# Nanobody swaps against an Asp23/Gls24 family protein

The target is an Asp23/Gls24 family protein from Pseudonocardiaceae.

Target sequence: MTAGATPDDPGLLAEAIANEVLGHPAVVRLDGGAFGALATHLPGRKVAGVRVTELGEPVEIGVVLRLTGSLPAVTGDLRTRVRAIAGDVPVHVEVTDVDTGEVPSEVDGTAPGTPEQPGKRVG

Starting nanobody, numbered sequentially rather than by an antibody scheme: EVQLLESGGGEVQPGGSLRLSCAASGFIFRYALMSWYRQAPGKQREWVSHITMSGETNYAESVKGRFTISRDNAKNTLYLQMSSLRAEDTAVYYCAKPGVVEEGDSTPWDRRYWGQGTLVTVKP

Backbone model:
Amino acid sequence: MTAGATPDDPGLLAEAIANEVLGHPAVVRLDGGAFGALATHLPGRKVAGVRVTELGEPVEIGVVLRLTGSLPAVTGDLRTRVRAIAGDVPVHVEVTDVDTGEVPSEVDGTAPGTPEQPGKRVG
Amino acid sequence: EVQLLESGGGEVQPGGSLRLSCAASGFIFRYALMSWYRQAPGKQREWVSHITMSGETNYAESVKGRFTISRDNAKNTLYLQMSSLRAEDTAVYYCAKPGVVEEGDSTPWDRRYWGQGTLVTVKP
Repeated sequence: MTAGATPDDPGLLAEAIANEVLGHPAVVRLDGGAFGALATHLPGRKVAGVRVTELGEPVEIGVVLRLTGSLPAVTGDLRTRVRAIAGDVPVHVEVTDVDTGEVPSEVDGTAPGTPEQPGKRVG
Repeated sequence: EVQLLESGGGEVQPGGSLRLSCAASGFIFRYALMSWYRQAPGKQREWVSHITMSGETNYAESVKGRFTISRDNAKNTLYLQMSSLRAEDTAVYYCAKPGVVEEGDSTPWDRRYWGQGTLVTVKP
């Protein structure tokens, strides 16, 4: 993939969006909703917490946010960042929970240091 | 498969500097949120810093102003430049990325991939 290329399929776009959203200081984590329905499903794989059906159509994200300011301002900023990747499309943000935690989205107390790796693609 | 390999650790005097590297493969590096974590003996693993696809950086308060995270997308390599090192920076440092793509097993989206770590020891 050449440097600077925009994602050109829904799975790659969803992956890029997920990574961008997780980098926002107010985001604790992505969240696929109560039943995991908010996701992009691909053959043998998925991106949880980001739903992209087709390029150019609305994008949905599910997030747990840190309580650090105005939720409307945070969700507005998230939409702006997602549009920078996805283009001029509607972006729907579902705030599934608000957390008063003290750390960014990548920190939790769950992993004991054993690497997890994605499974191979089913093919 | 996702592979992350840290290097550059070692012993250093207080006030010294080290540069850590993380060679990455098995995923599209330029799209990834890349992070450094550390774990001191007997302590929980803690977040140090991350860098987004666009190059935006964030740091834990304890390292802000002393550590600089960077990436080289052409070499699929993440860096951590550490300076003004202190005894409390002694830890195993881990390169990490979030698991945003799941295959077949419905793994929770808060999963992270880790390297094996590189030891940094700051000695008097």

All structures and outcomes here are computed, and none has been confirmed by experiment.

## Step 1: L33G

Binder L33, in CDR1, rests against N19, L22 and G23 on a target helix and makes a backbone hydrogen bond to N19. What does glycine do here?

Prediction: Computed binding drops sharply, and no reliable pose emerges. Removing the side chain probably costs important packing. The starting design stays.

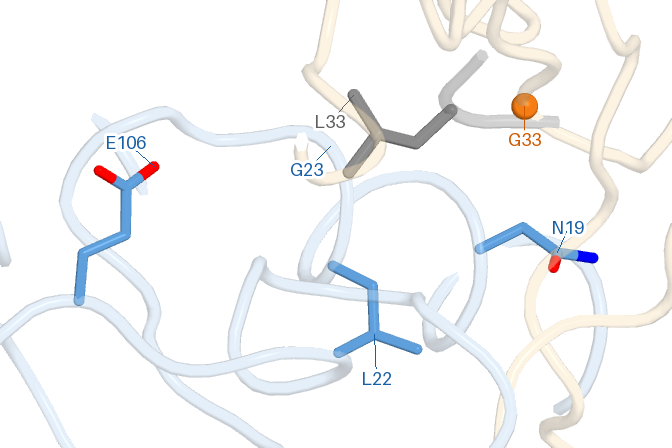
L33G near target N19, L22 and G23, with the old side chain gray, the new one orange and target residues blue. Only one of the repeated predictions is pictured each time, with dashes for its possible hydrogen bonds; the text counts only contacts that most of the models share.

## Step 2: H50T

Binder H50, in CDR2, lies against target G23 and hydrogen-bonds to its backbone. How does threonine compare?

Prediction: It ranks lower and is dropped. The binder shifts and T50 has no stable target contact, perhaps because threonine is too short to reach G23.

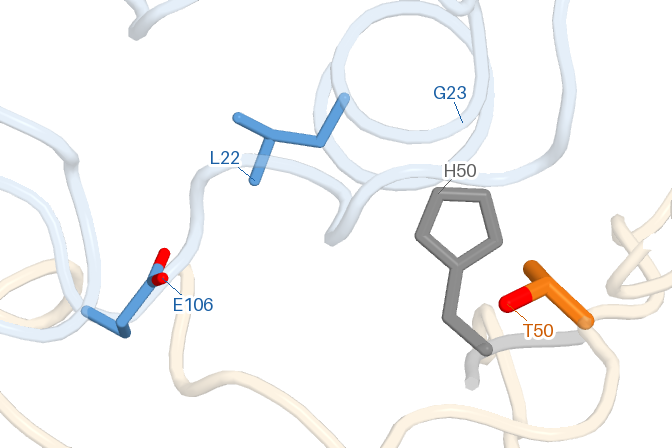
H50T beside target L22 and G23.

## Step 3: H50I/E103Q

Isoleucine replaces binder H50, the partner of target G23. Glutamine replaces CDR3 residue E103, which leans on target R45. What follows?

Prediction: The pair is expected to hurt badly and is discarded. The binder cannot be placed with confidence. Isoleucine cannot supply histidine's hydrogen bond, a plausible cause, though E103Q may contribute.

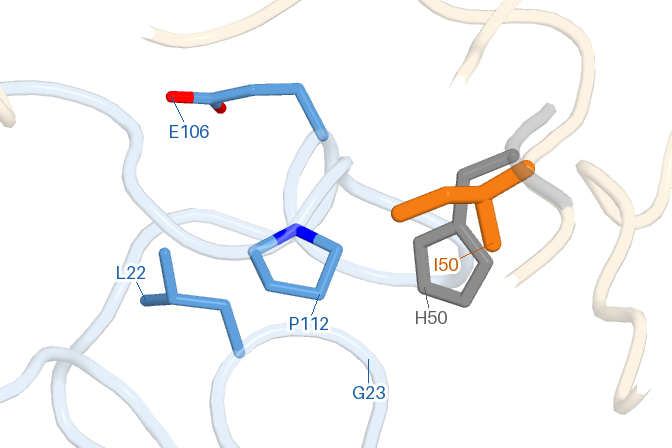
H50I with target L22, G23, E106 and P112.

## Step 4: S54P/R111E

Binder S54, in CDR2, grazes target E20, while R111, in CDR3, has no lasting target contact. Do a proline and a charge reversal matter?

Prediction: Predicted affinity falls steeply, so the start is kept. No dependable pose is found. Those sparse contacts do not explain the loss, although proline might distort CDR2.

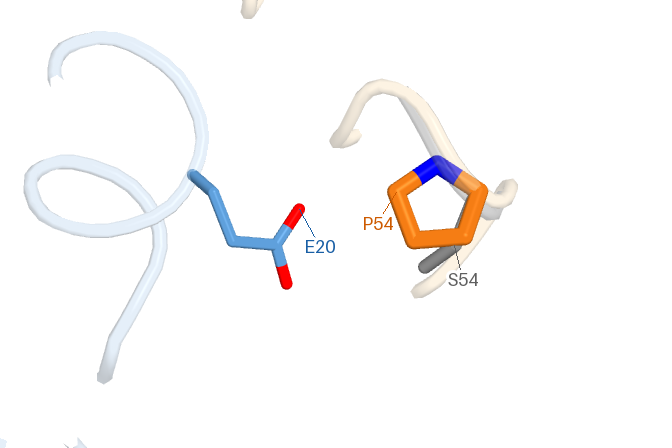
S54P near target E20, with the variant laid onto the earlier design's pose.

## Step 5: I28F/S106R

Binder I28, in CDR1, brushes target L12, and S106, in CDR3, has no regular target partner. What happens when both grow larger?

Prediction: The variant ranks far lower and is set aside. Its pose is uncertain. Added bulk might disturb either loop, but the contacts point to no clear cause.

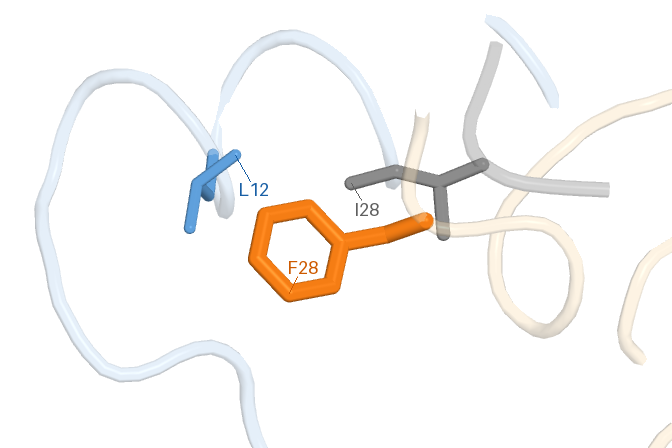
I28F next to target L12.

## Step 6: L33I

Binder L33 sits on target N19, L22 and G23. How does its isomer, isoleucine, fare?

Prediction: Computed binding goes far down, and leucine stays. As with glycine, there is no trustworthy pose. The site seems to need leucine's shape as well as its hydrophobicity, since isoleucine differs only in branching nearer the backbone.

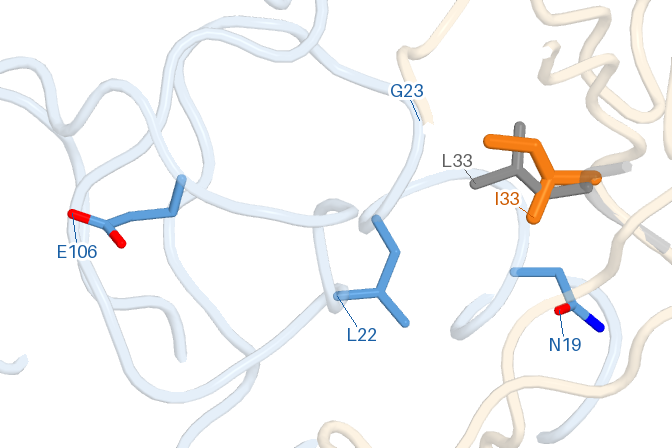
L33I with target N19, L22 and G23.

## Step 7: W109Q

Binder W109, in CDR3, makes only glancing contact with target R29. What is the effect of a smaller, polar glutamine?

Prediction: Predicted affinity rises, making this the best design so far. The pose changes, and Q109 just reaches target K120. So faint a contact hardly explains the gain. Losing the bulky ring may let CDR3 settle differently.

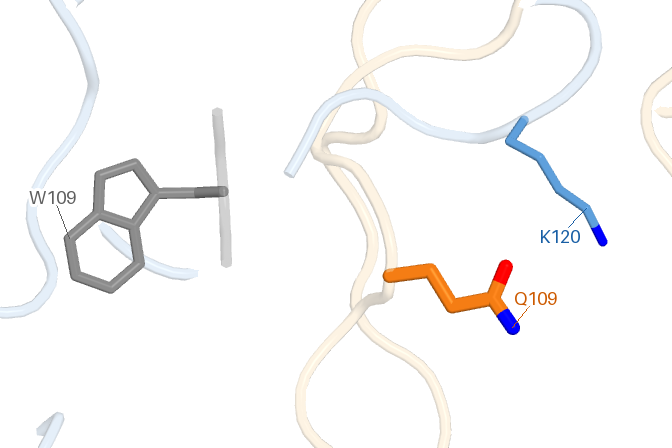
W109Q near target K120, with the old binder laid onto the new pose.

## Step 8: R111Q/R112F

With W109Q in place, binder R112, in CDR3, forms a salt bridge with target E106 and a backbone-to-backbone hydrogen bond with target R121. Binder R111 has no stable target partner. What if both lose their charge?

Prediction: The pair ranks far lower and is not kept. In a shifted pose, F112 rests on target P115, Q111 remains unengaged, and binder S54 gains a backbone hydrogen bond to target E20. The lost charges may matter, but the swaps cannot be judged separately.

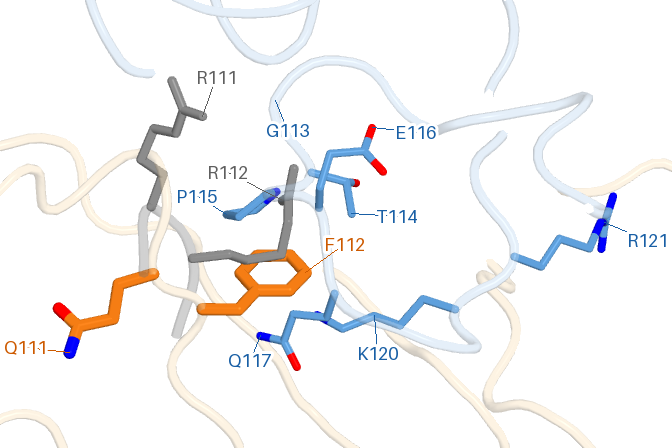
R111Q/R112F with target P115, K120 and R121.

## Step 9: P98R/R112P

Binder P98, in CDR3, touches target L22, and binder R112 holds target E106 and R121. What comes of exchanging the proline and arginine?

Prediction: Computed binding is about level, and neither swap is adopted. R98 still touches L22, while P112 loses steady contact. As the binder moves, its T52 and S54 gain hydrogen bonds to target E20, and L33 loses its bond to target N19. R112's contacts appear dispensable here, possibly because the new bonds compensate.

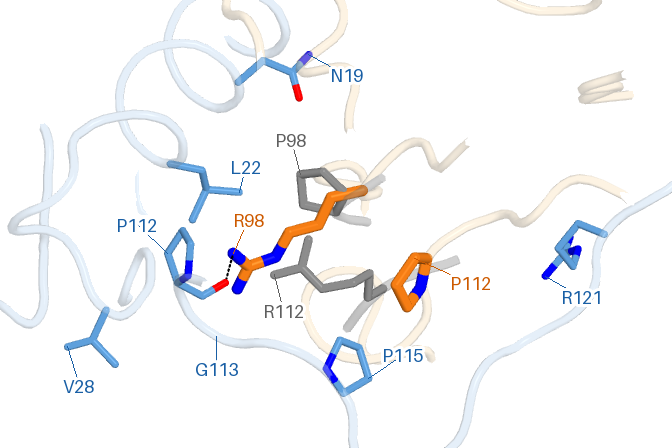
P98R/R112P with target N19, L22 and R121.

## Step 10: V100T/D110R

In the binder's CDR3, V100 nestles against target E15, A18 and N19, and D110 lies against target R121. How do threonine and arginine perform?

Prediction: Predicted affinity is much lower, so both are dropped. The pose moves: T100 keeps only A18, R110 has no lasting contact, and binder M53 meets target I85. Weaker helix packing or repulsion between R110 and R121 could be responsible.

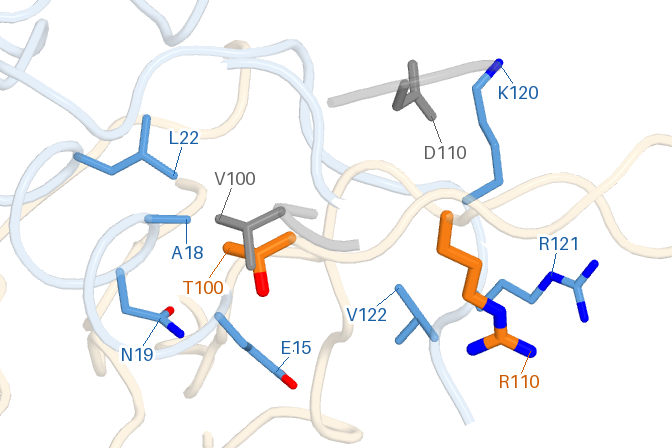
V100T/D110R with target E15, A18, N19 and R121.

## Step 11: V100K/R112K

Lysine replaces both binder V100, on the target helix, and binder R112, the partner of target E106 and R121. Where does this rank?

Prediction: It ranks far below the best design so far. K100 lands near target R45, also positive, and K112 makes no stable contact. Binder L33 loses its hold on the helix, although CDR2 gains contacts with target E20 and I85. Charge repulsion may help drive this rearrangement.

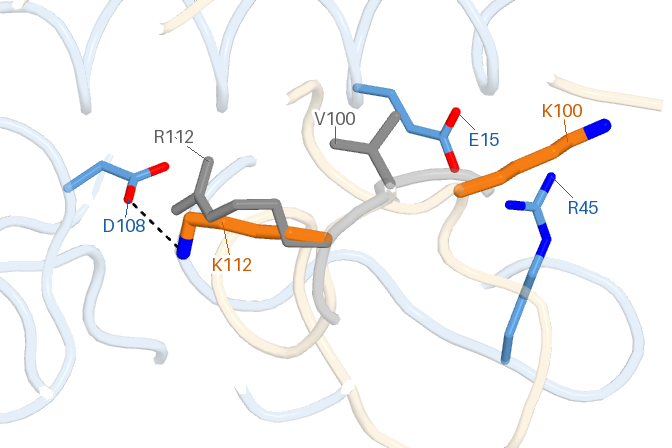
V100K/R112K with target E15, R45 and D108, the old binder laid onto the new pose.

## Step 12: E56R/E103K

Binder E56, in CDR2, forms a salt bridge with target R81 but sits near negatively charged target E20. Binder E103 now only skims target G44 and R45. What does reversing both charges do?

Prediction: Computed binding goes up, and both swaps join W109Q in the best design so far. In the adjusted pose, R56 forms a salt bridge with E20 and lies against R81 despite their like charges. K103 still only skims G44 and R45. Pairing with E20 is the likelier explanation, but neither swap is tested alone.

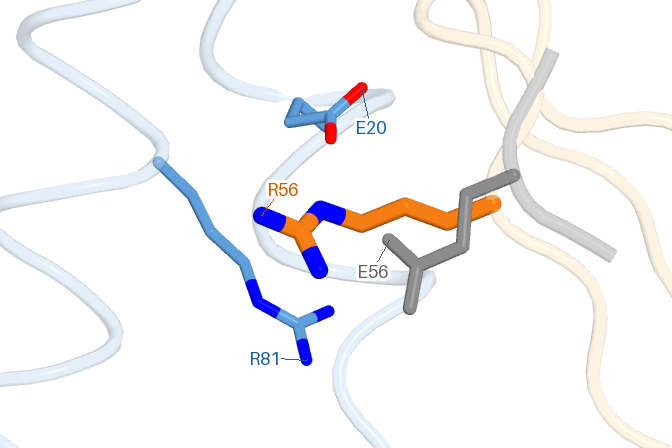
E56R with target E20 and R81.

## Step 13: V100L/E102D

Binder V100 contacts target E15, A18 and N19, while nearby E102 pairs its backbone with that of K46 on a target strand. What do two conservative swaps bring?

Prediction: They are expected to hurt and are left out. D102 keeps the backbone bond, but L100 touches only E15. With the shift, binder V101 loses E15 and binder M53 gains a backbone hydrogen bond to target E20. Leucine may fit this patch less neatly than valine.

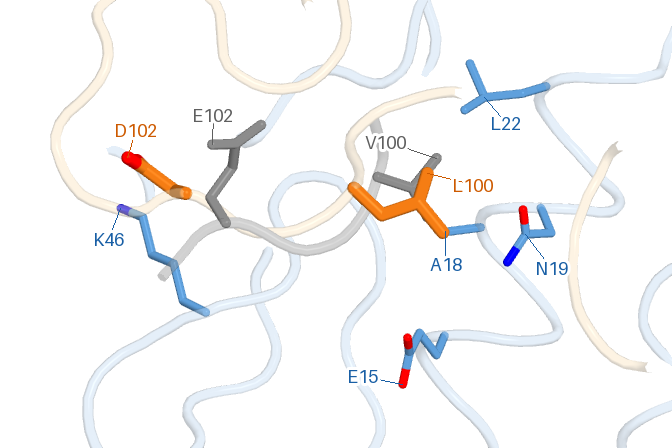
V100L/E102D with target E15, A18, N19 and K46.

## Step 14: Y31N/D110G

Binder Y31, in CDR1, covers target P7, L12 and A16 and makes a backbone hydrogen bond to N19. Binder D110 now has no regular target contact. What happens when both shrink?

Prediction: Predicted affinity falls a long way, and the pair is rejected. The binder shifts, N31 retains only the backbone bond, and G110 stays unengaged. Lost hydrophobic packing is a likely cause, though glycine could also loosen CDR3.

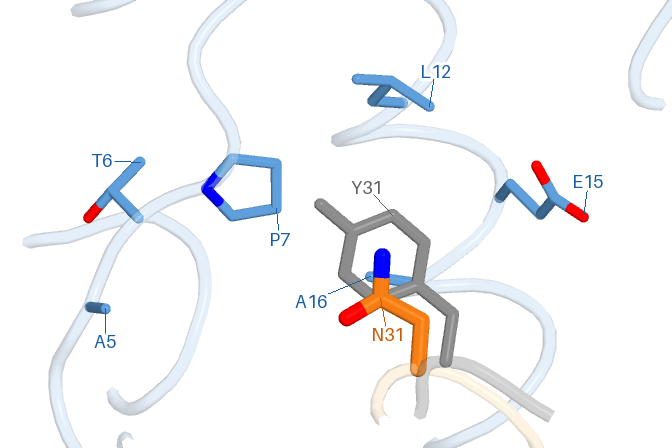
Y31N near target P7, L12 and A16.

## Step 15: Y31L/K103L

Leucine replaces binder Y31, which covers target P7, L12 and A16, and binder K103, which grazes target G44 and R45. How does the design respond?

Prediction: It ranks about the same, and the swaps are not carried forward. L31 keeps the backbone bond to target N19 and rests on E15, while binder framework residue W47 picks up target G109 and T110. These contacts may offset the lost ring, which seems not to be essential.

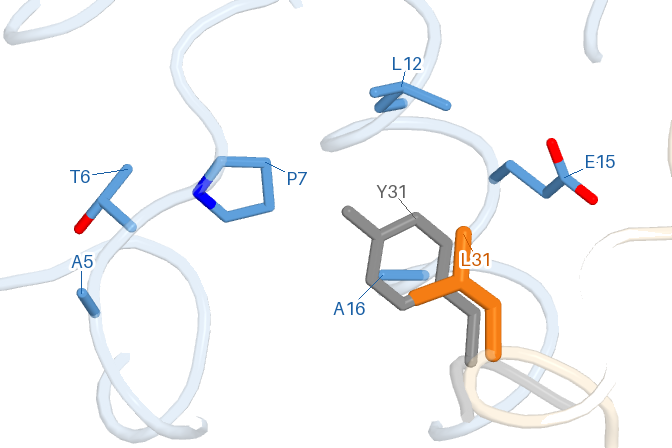
Y31L near target P7, L12, E15 and A16.

## Step 16: T107N

Binder T107, in CDR3, has no persistent contact with the target. What does asparagine change?

Prediction: Computed binding is essentially unchanged, and T107 stays. N107 is equally unengaged, which probably explains why either polar residue serves.

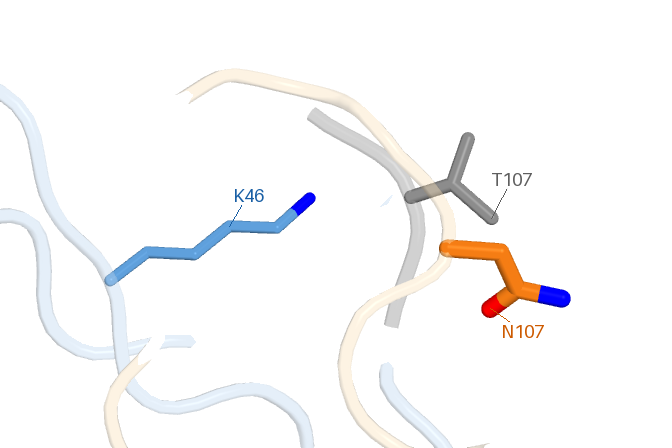
T107N with target K46.

## Step 17: V100I

Binder V100 fits against target E15, A18 and N19. What does isoleucine's extra carbon do?

Prediction: Predicted affinity holds about steady, so valine is retained. The pose shifts, with I100 touching E15 and A18. Isoleucine, like valine, is both nonpolar and branched near the backbone. Threonine, lysine and leucine lack that combination, which may explain the contrast, though each comes with a second swap.

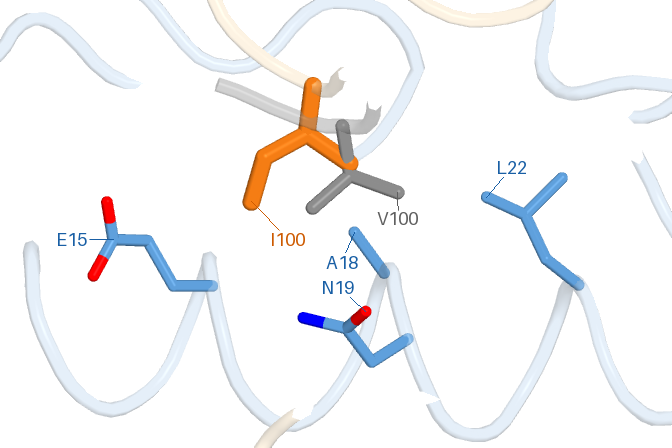
V100I beside target E15, A18, N19 and L22.

## The design with E56R/E103K/W109Q

The best design overall is the one from step 12. It ranks far higher than the start, and its interface is predicted with confidence.

Final sequence: EVQLLESGGGEVQPGGSLRLSCAASGFIFRYALMSWYRQAPGKQREWVSHITMSGRTNYAESVKGRFTISRDNAKNTLYLQMSSLRAEDTAVYYCAKPGVVEKGDSTPQDRRYWGQGTLVTVKP

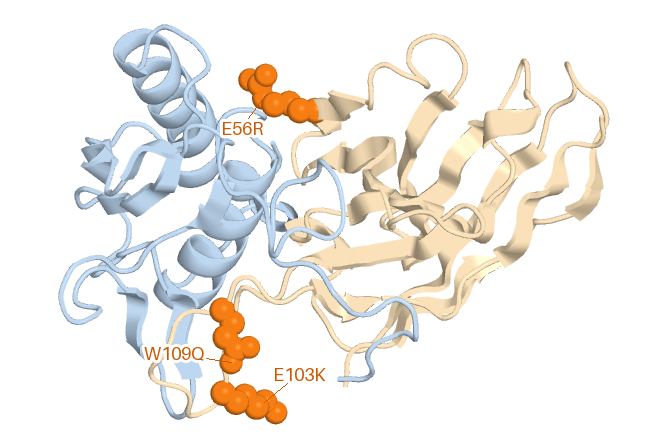
The whole final complex, with the target pale blue, the binder pale orange and the side chains of E56R/E103K/W109Q as orange spheres.

## What this target wants from a binder

The predictions favor close packing along the target helix from L12 to G23. Leucine at binder position 33 and histidine at 50 have the clearest support, because single swaps at each lower computed binding. Position 100 appears to suit valine or isoleucine, and position 31 a sizeable hydrophobic side chain such as tyrosine or leucine.

Around this core, the favored design meets target E20 with binder S54 and R56, although the benefit of R56 is seen only alongside K103. Binder E102 and G104 bond to target K46 and G44 through their backbones, so loop shape may matter more there than side chains. At binder position 109, glutamine is preferred to tryptophan.

The predictions argue against removing or reshaping the side chain of binder L33, or giving up H50's hydrogen bond. Paired swaps suggest, less firmly, avoiding polar or positive residues at binder position 100, a small polar residue at 31 and proline at 54. Sparse contact does not make a position safe to change: every variant altering binder I28, S106, D110 or R111 has much lower predicted affinity, though none of those swaps is tested alone.